# Substitutions in an antibody Fv against a head-tail connector protein

The target was a head-tail connector protein from Alphaproteobacteria.

Target sequence: MTDLSALKLHLRLDADDTSEDTLLEAKLAAATAMARAYTGTSRTGPVRDEAILKIAAELYENREADAAPVEALRLLDPFRNWTFG

Starting Fv, numbered sequentially along each chain: VH: DVQLQESGPSLVKPSQTLSLTCSVTGDSIKRKLWSWIRKFPGNRLEYMGYVRSDKNKRYNPSLKSRISITRDTSKNQYYLDLNSVTTEDTATYYCANLNRGYWGQGTLVTVSA VL: DIVLTQSPATLSVTPGNSVSLSCRASQSVGTYLHWYQQKSHESPRLLIKYASLLMSGIPSRFSGSGSGTDFTLSINSVETEDFGMYFCQQSKGYLDTFGGGTKLEIK

Computed backbone of the complex, before any changes:
């Protein structure tokens, strides 16, 4: 599961600095939605959780970002529901 | 695209303060981790520290009493100050955003009497 | 600090052959282990992020594997432009650290 504590650790933000918690929660929510849209599923797992953290971190660090970083999308590619078209 | 450029003196005398500037173009420095790394003769890399904001900085403990990393978001620059240098501080200094793989070209700083 | 130990220190190879470079961490870094190439008079170039994610523009002959404490960078069919220094870097601990490097040189 991805959560605020994990995102802070990923970003090297101190756990007891809560000054941006609302912003970070919003970035996690957006990243989760992007992962769902990209994969077509809400299934959880360690690799999906890592991708969500990377997306949330990009959205936090680059306020103009409106797309997931390529490295996060590559982590999600095996979970896409692509079949015979 | 994003470019990082170190600037500052190439020669510093022992006991002085080494001061370097990293100018960042093509992206805002806000909220991102901006690092200083140095490479000693013999190809050893040492991570010196980072700044994200006034409240989010971490320094290599071996340098803690001598190092300061600061930023100026209005100029889109960040800075290294290393106090009380000795000849052992002779190195090539890089500014970098390691998460994105962006490095400056590096600047050789020689500490010599 | 998390100490990264790279081996071998020097690796001599004939172009066309394949090699593996090792990086061992003194404590687990999960997948927060990254690989750089540095050629003479150039800045480090990020090859692999998060143990195994090949960066855009890096040839597919490069690959990375591992997690926790043991990591490998593999180069299949080494080309002449691949010679230089290779460093691992971890981003899990309180501060980043770098390995001592492996010099890849022509045999």
């Amino acid at each position: 599961m991805t959560d605020l504590s994990a995102l802070k650790l990923h970003l090297r933000l101190d756990a007891d600095d809560t000054s941006e918690d609302t912003l970070l929660e919003a970035k996690l929510a957006a990243a989760t939605a992007m992962a769902r849209a990209y994969t077509g599923t809400s299934r959880t797992g360690p690799v999906r959780d890592e991708a969500i953290l990377k997306i949330a971190a990009e959205l936090y660090e680059n306020r103009e970002a409106d797309a997931a970083p390529v490295e996060a999308l590559r982590l999600l590619d095996p979970f896409r529901n692509w079949t015979f078209g | 695209d994003v470019q990082l450029q170190e600037s500052g003196p190439s020669l510093v005398k022992p006991s002085q303060t080494l001061s370097l500037t990293c100018s960042v173009t093509g992206d805002s420095i806000k909220r991102k981790l901006w690092s200083w790394i140095r490479k000693f003769p013999g190809n050893r890399l040492e991570y010196m520290g980072y700044v994200r904001s006034d409240k989010n900085k971490r320094y290599n403990p071996s340098l803690k009493s001598r190092i300061s990393i600061t930023r100026d978001t209005s100029k889109n620059q960040y800075y290294l100050d290393l106090n009380s240098v000795t000849t052992e501080d002779t190195a090539t200094y890089y500014c970098a955003n390691l998460n994105r793989g962006y490095w400056g070209q590096g600047t050789l700083v020689t500490v010599s009497a | 600090d998390i100490v990264l130990t790279q081996s071998p220190a020097t690796l001599s190879v004939t172009p066309g052959n394949s090699v593996s470079l090792s990086c061992r961490a003194s404590q687990s870094v999960g997948t927060y282990l990254h690989w750089y190439q540095q050629k003479s008079h150039e800045s480090p170039r990020l090859l692999i992020k998060y143990a195994s994610l090949l960066m855009s523009g890096i040839p597919s002959r490069f690959s990375g594997s591992g997690s926790g404490t043991d990591f490998t960078l593999s180069i299949n069919s080494v080309e002449t432009e691949d010679f230089g220094m290779y460093f691992c870097q971890q981003s899990k601990g309180y501060l980043d650290t770098f390995g001592g490097g492996t010099k890849l040189e022509i045999k």

All structures and outcomes here were computed by a model, and none was tested experimentally.

## The loops facing target Y60, E61 and R12

The first variant combined heavy-chain R31K with light-chain L53F/G93Y. R31 had packed against target Y60 and R63 and hydrogen-bonded to the Y60 backbone, L53 had rested on target E71 and L75, and the G93 backbone had bonded to target R12. The variant was predicted to bind far worse than the starting design. It could not be placed reliably, leaving no contacts to explain why.

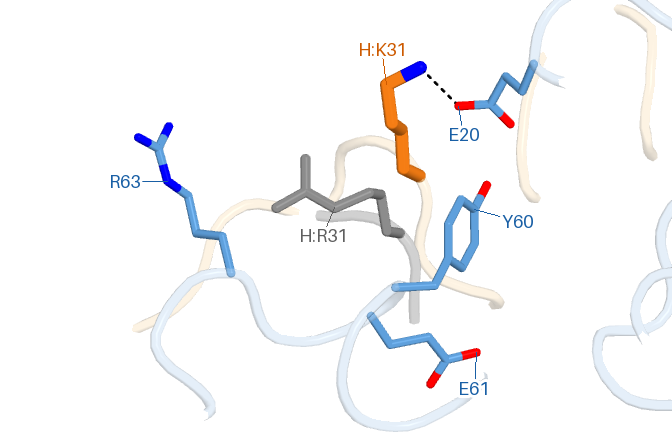
Heavy-chain R31K near target Y60, E61 and R63, with the old side chain gray, the new one orange and target residues blue. These views use one predicted model apiece and draw its polar contacts as dashes; the text follows the consensus of the predictions, so the two can differ.

Heavy-chain W34L/R100L came next, with light-chain L95S. R100 had formed salt bridges with target E58 and E61, L95 had grazed target R12, and W34 had made no lasting contact. By the model, this variant was much less likely to bind. Its position was uncertain, and the cause could have lain within the antibody, where a tryptophan can support loops without touching the target.

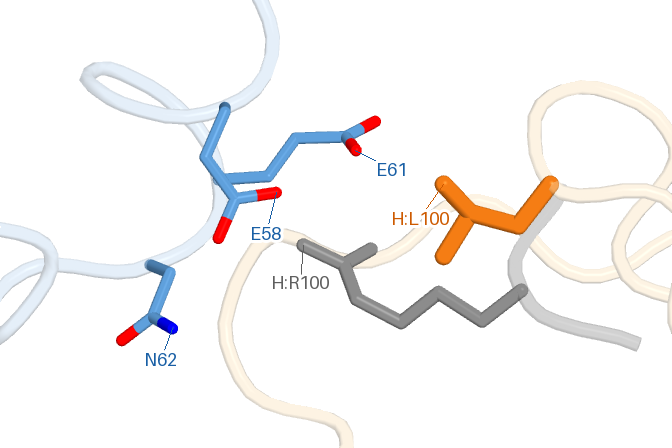
Heavy-chain R100L beside target E58, E61 and N62.

Heavy-chain R31K/K32R/L33D/R58K swapped basic residues and added an acid. R31 had held target Y60, K32 had bonded to the target E61 backbone, L33 had made only glancing contacts, and R58 had engaged target R12 and D14. Predicted binding was weaker. The antibody sat differently: K31 merely brushed the target, R32 paired with target E61, D33 met target N62, and K58 paired with target E64. These new contacts apparently did not make up for the original arrangement.

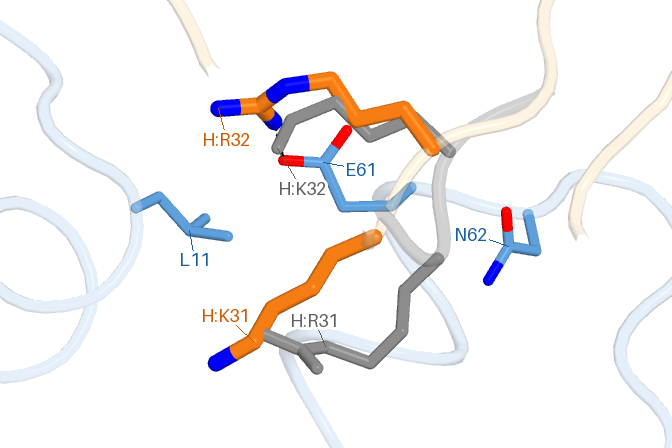
Heavy-chain R31K/K32R near target L11, E61 and N62, with the old binder laid onto the new pose.

Light-chain L95S was then tried alone, replacing the leucine that skimmed target R12. Expected affinity was essentially unchanged, so the starting sequence remained the working design. The serine made no steady contact. Elsewhere, light-chain T31, K49 and Y50 gained contacts while heavy-chain R31 lost its bond to target Y60, shifts that may have offset one another.

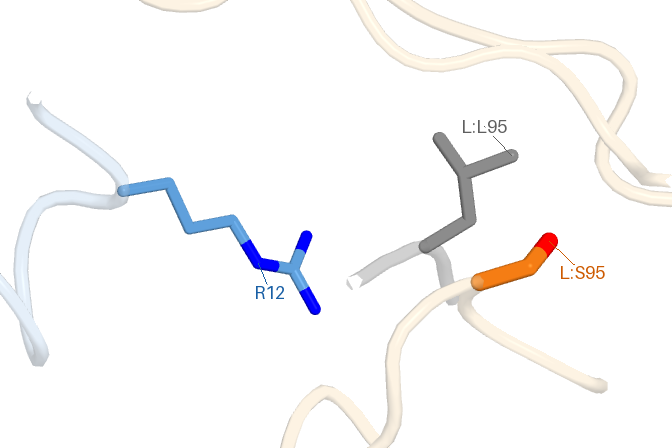
Light-chain L95S beside target R12.

Another variant joined heavy-chain R31E/Y50N to light-chain S91E/Y94Q. R31 had lain against target Y60 and close to the like charge of target R63. Y50 and S91 had hydrogen-bonded to target R12, which Y94 touched lightly. The set was predicted to impair binding severely, and no dependable pose emerged. Acids near target arginines can look attractive, but any benefit may have been outweighed by lost packing and hydrogen bonds.

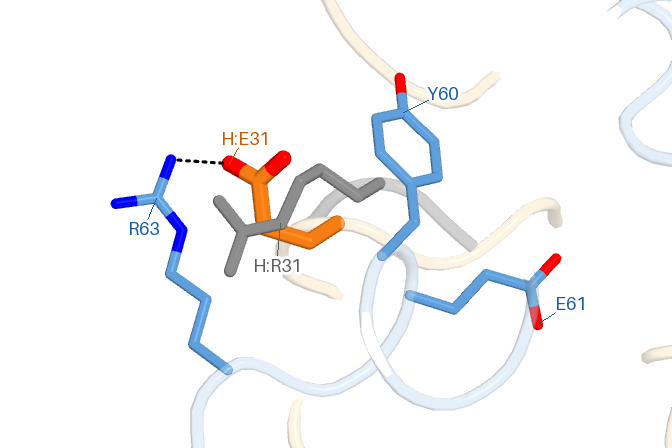
Heavy-chain R31E near target Y60, E61 and R63.

Heavy-chain N56L/R58Q and light-chain G93E all altered hydrogen-bond partners of target R12, and R58 had also formed a salt bridge with target D14. The variant was predicted to bind much more weakly and had no reliable placement. Leucine's side chain cannot hydrogen-bond and glutamine has no charge, so the polar network around R12 plausibly suffered.

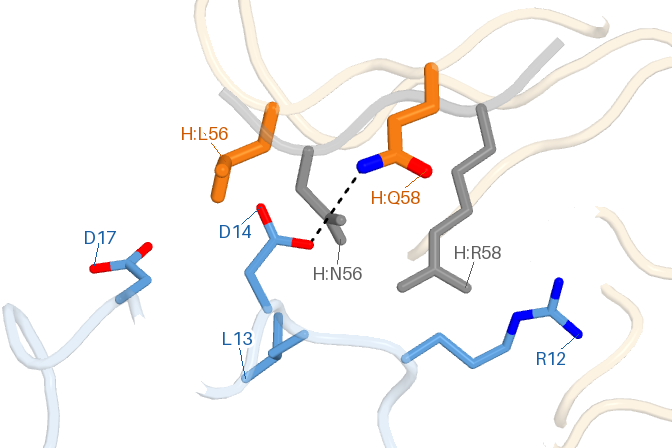
Heavy-chain N56L/R58Q near target R12, L13, D14 and D17.

## CDR-H3 and the surrounding loops

Heavy-chain N99K was paired with light-chain Y32S/Y50G. N99 had only just reached target E61, while Y32 had bonded to and packed against target H10, and Y50 had leaned on target K54. This variant was predicted to bind more tightly and became the working design. K99 formed a salt bridge with E61, whereas S32 and G50 made no steady contacts, and some contacts with target L11, R74 and L75 disappeared. The longer, positive lysine probably outweighed those losses, although it was not tested alone.

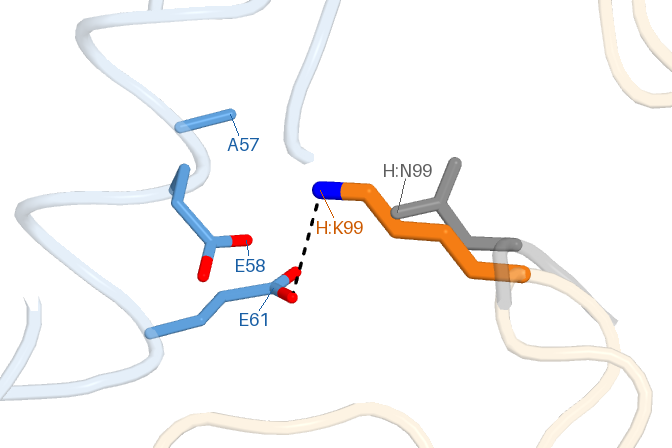
Heavy-chain N99K beside target A57, E58 and E61.

On this background, heavy-chain R58D reversed the charge of the residue that bonded to the target R12 backbone and paired with target D14. That substitution alone was expected to reduce affinity sharply, and the model found no trustworthy pose. Aspartate likely both failed to reach the backbone and repelled D14.

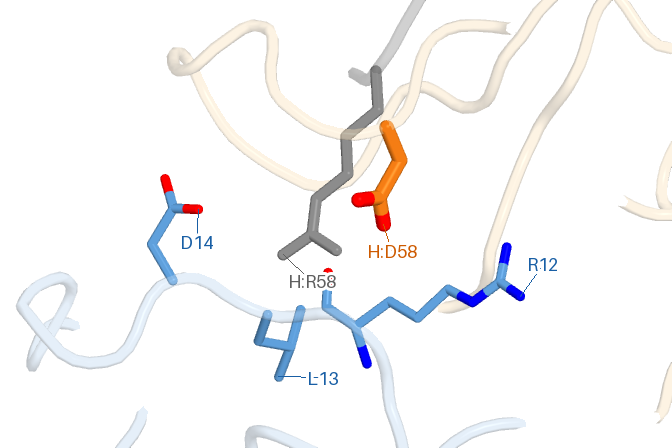
Heavy-chain R58D near target R12, L13 and D14.

Heavy-chain L33N/R100S was combined with light-chain L53P/G93L. L33 had grazed target R12, R100 had paired with target E58, L53 had covered target E71 and R74, and the G93 backbone had bonded to R12. Binding became far less likely, by the model, with no clear docking position. Introducing proline and removing glycine both restrict the backbone, so the light-chain loops may have been distorted.

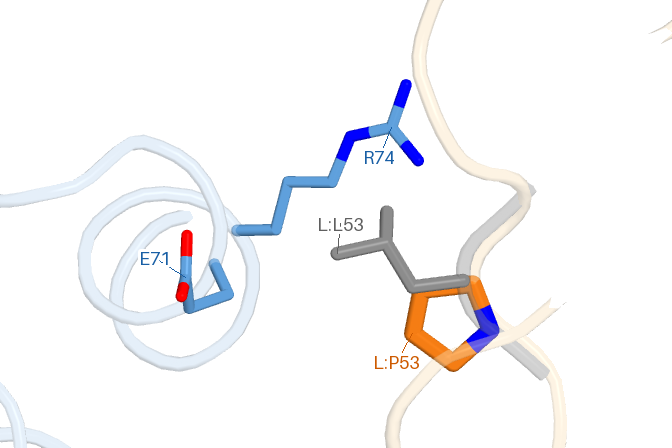
Light-chain L53P near target E71 and R74, with the variant laid onto the earlier design's pose.

The next variant carried heavy-chain R31I/K99Y and light-chain S91G/D96W. R31 had bonded to target Y60, K99 had paired with target E61, and S91 and D96 had held target R12 by a backbone hydrogen bond and a salt bridge, respectively. Predicted binding was far worse, and the complex was poorly defined. Uncharged replacements could not have kept either salt bridge, a likely part of the cost.

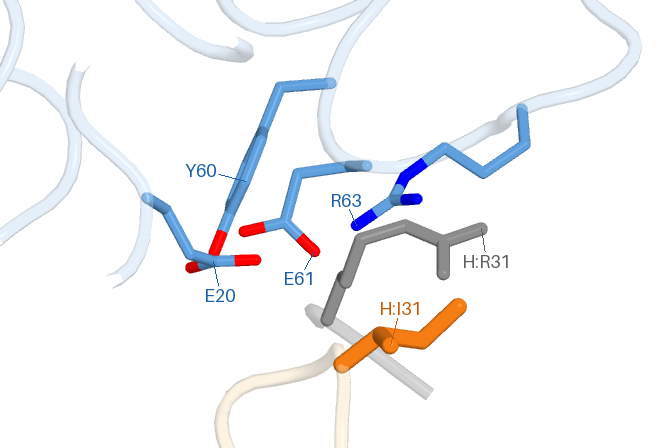
Heavy-chain R31I near target E20, Y60, E61 and R63.

## The light-chain loops and CDR-H1

Heavy-chain I29M accompanied light-chain S32Y/G50Y/L95S, which restored both tyrosines. Among the outgoing residues, only L95 had even a faint contact, with target R12. The combination was expected to enhance affinity and was carried forward. Y32 packed against and hydrogen-bonded to target H10 and E50, and Y50 lay on target K54 and E71. The S95 backbone bonded to R12, and light-chain Y94 gained packing on target L9 and R12, while M29 made no steady contact. The tyrosines probably helped by spanning gaps that serine and glycine could not, now with heavy-chain K99 also present.

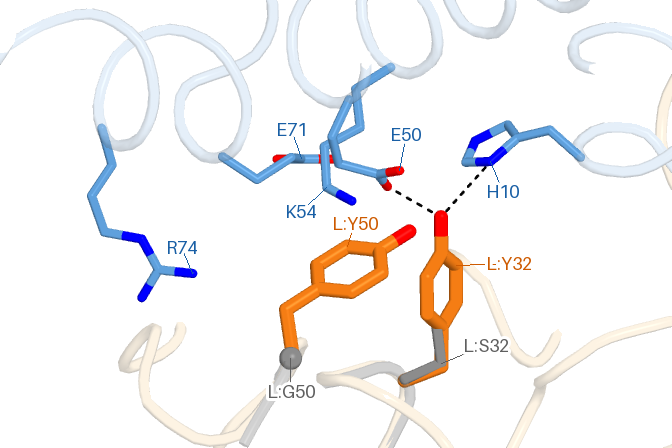
Light-chain S32Y/G50Y near target H10, E50, K54 and E71.

Heavy-chain K30G removed a side chain at a position that scarcely met target E61. It was predicted to improve binding and joined the working design. Glycine made equally little contact, but its neighbours shifted. Heavy-chain R31 gained a salt bridge with target E20 and a backbone-to-backbone bond with E61, while heavy-chain K32 traded its E61 hydrogen bond for packing on target N62. Shedding the long lysine may have let the loop settle more favorably.

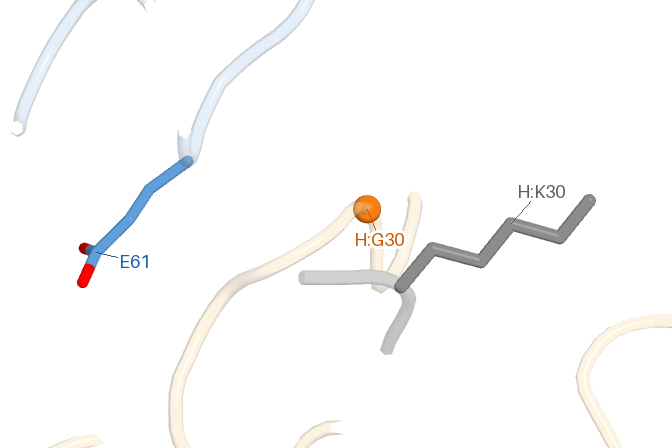
Heavy-chain K30G beside target E61.

Heavy-chain K32R/R100K was tested with light-chain G93Q/Y94L. K32 had packed against target E61 and N62, R100 had paired with target E58 and E61, G93 had bonded to target R12, and Y94 had covered target L9 and R12. The variant was predicted to bind far more weakly. R32 gained a salt bridge to E58, but K100 lost E61, Q93 lost R12 and L94 lost L9. Heavy-chain R58 and light-chain Y32 also lost hydrogen bonds, suggesting a general loosening around target H10 and R12.

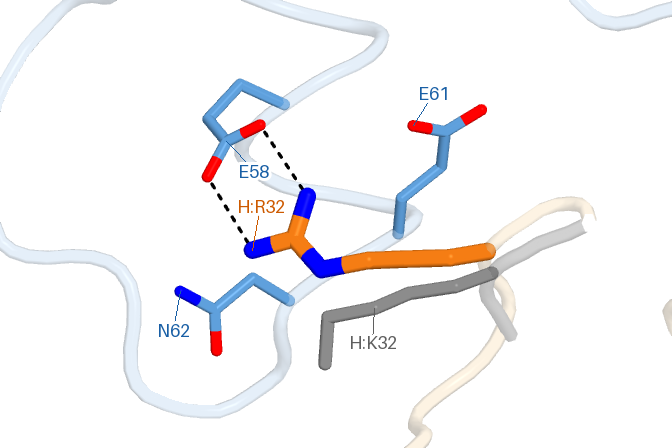
Heavy-chain K32R near target E58, E61 and N62.

## Around target R12, R74 and E61

Heavy-chain N56D and light-chain S91N/D96Y all changed partners of target R12: N56 and S91 had supplied hydrogen bonds, and D96 a salt bridge. A large loss of affinity was expected, and the model gave no convincing pose. The new acid at position 56, where asparagine had faced the R12 backbone, presumably could not stand in for the one that had met its charged tip.

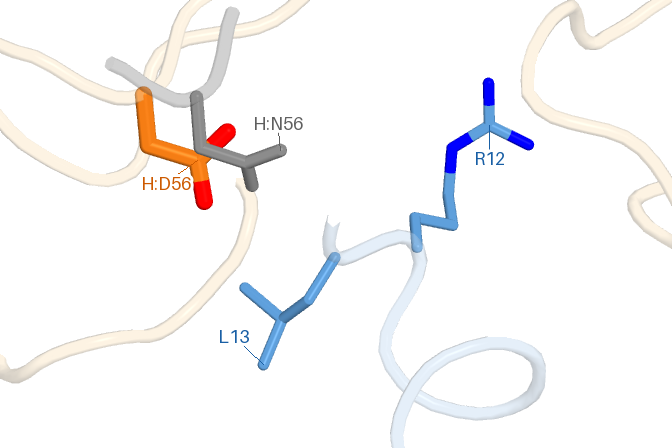
Heavy-chain N56D beside target R12 and L13.

Heavy-chain R100L returned, now with light-chain S52D/S95L. R100 had bridged target E58 and E61, S52 had hydrogen-bonded to target R74, and S95 by then only brushed target R12. This variant was predicted to bind better and became the working design. D52 formed a salt bridge with R74, L100 had no lasting contact, and L95 stayed peripheral. R12 gained packing from heavy-chain L33 and a backbone bond from light-chain Y94. The new charge pair may have helped, and heavy-chain K99, absent when R100L was first tried, may have made the arginine dispensable. That earlier variant had also carried heavy-chain W34L.

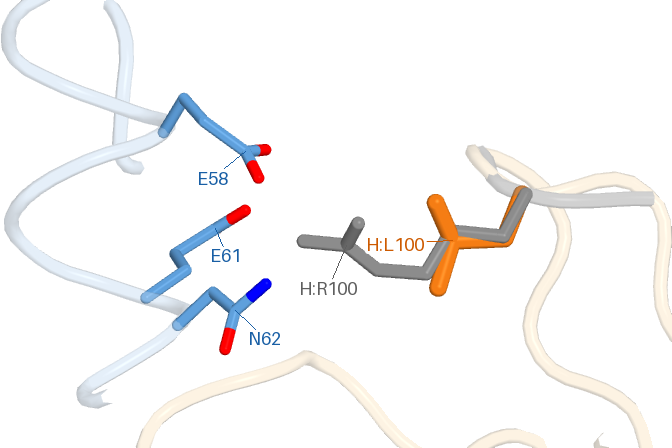
Heavy-chain R100L near target E58, E61 and N62.

Heavy-chain G30S put a small polar side chain where glycine had grazed target E61. Predicted binding stayed about level, and glycine was retained. Serine hydrogen-bonded to the backbones of target E61 and R63, but heavy-chain L33 lost its packing on target R12. The changes may have cancelled, or the new bonds may simply have replaced bonds to water.

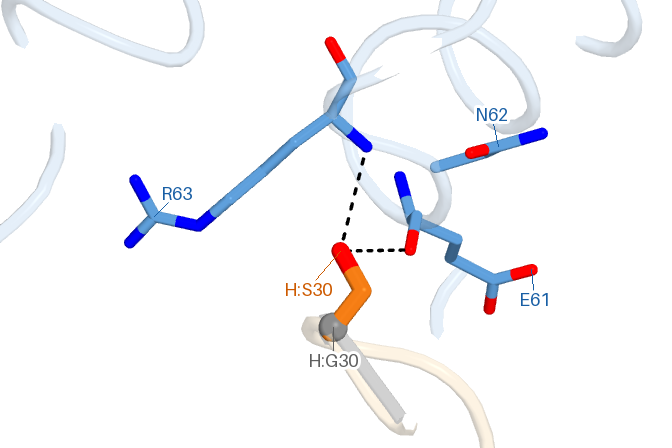
Heavy-chain G30S beside target E61, N62 and R63.

Heavy-chain K99L was combined with light-chain Y32S/L95G. K99 had paired with target E61, Y32 had engaged target H10 and E50, and L95 had skimmed target R12. The substitutions were predicted to impair binding greatly and were not kept. L99 hardly reached E61, S32 and G95 made no steady contacts, and R12 lost its recently gained interactions. Because Y32S had earlier appeared in an improved variant that introduced K99, losing the lysine's salt bridge was a plausible cause, though not an isolated one.

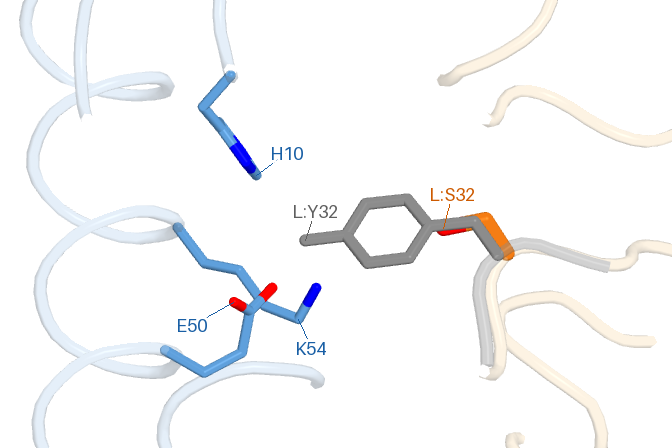
Light-chain Y32S near target H10, E50 and K54.

## The interface as a whole

The best design carried heavy-chain I29M/K30G/N99K/R100L and light-chain S52D. Its interface was modelled confidently, and it was predicted to bind far more tightly than the starting Fv.

Final design: VH: DVQLQESGPSLVKPSQTLSLTCSVTGDSMGRKLWSWIRKFPGNRLEYMGYVRSDKNKRYNPSLKSRISITRDTSKNQYYLDLNSVTTEDTATYYCANLKLGYWGQGTLVTVSA VL: DIVLTQSPATLSVTPGNSVSLSCRASQSVGTYLHWYQQKSHESPRLLIKYADLLMSGIPSRFSGSGSGTDFTLSINSVETEDFGMYFCQQSKGYLDTFGGGTKLEIK

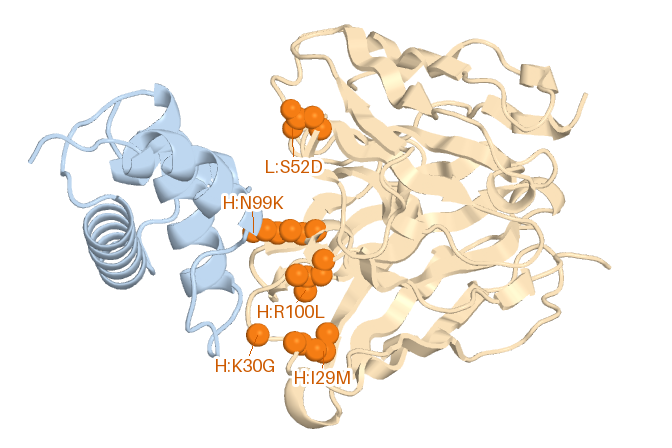
The final complex, with the target pale blue, the binder pale orange and side chains that differ from the start as orange spheres.

The predictions favored a binder that surrounded target R12. Light-chain D96 supplied an acid, light-chain S91, G93 and Y94 offered backbone hydrogen bonds, heavy-chain N56 and R58 bonded to its backbone, and heavy-chain L33 and Y50 packed against it. They also favored complementary charges: basic heavy-chain R58 at target D14, heavy-chain R52 and K99 at target E61, and light-chain K49 at target E71, with acidic light-chain D52 at target R74. The preferred design had light-chain tyrosines at 32 and 50 reaching target H10 and K54, heavy-chain R31 against target Y60, and a small residue at heavy-chain position 30.

The clearest thing to avoid was an acid at heavy-chain position 58. Every variant that replaced heavy-chain R31, N56 or K99, or light-chain S91, G93 or D96, was also predicted to bind worse, although each carried other substitutions that could have shared the blame.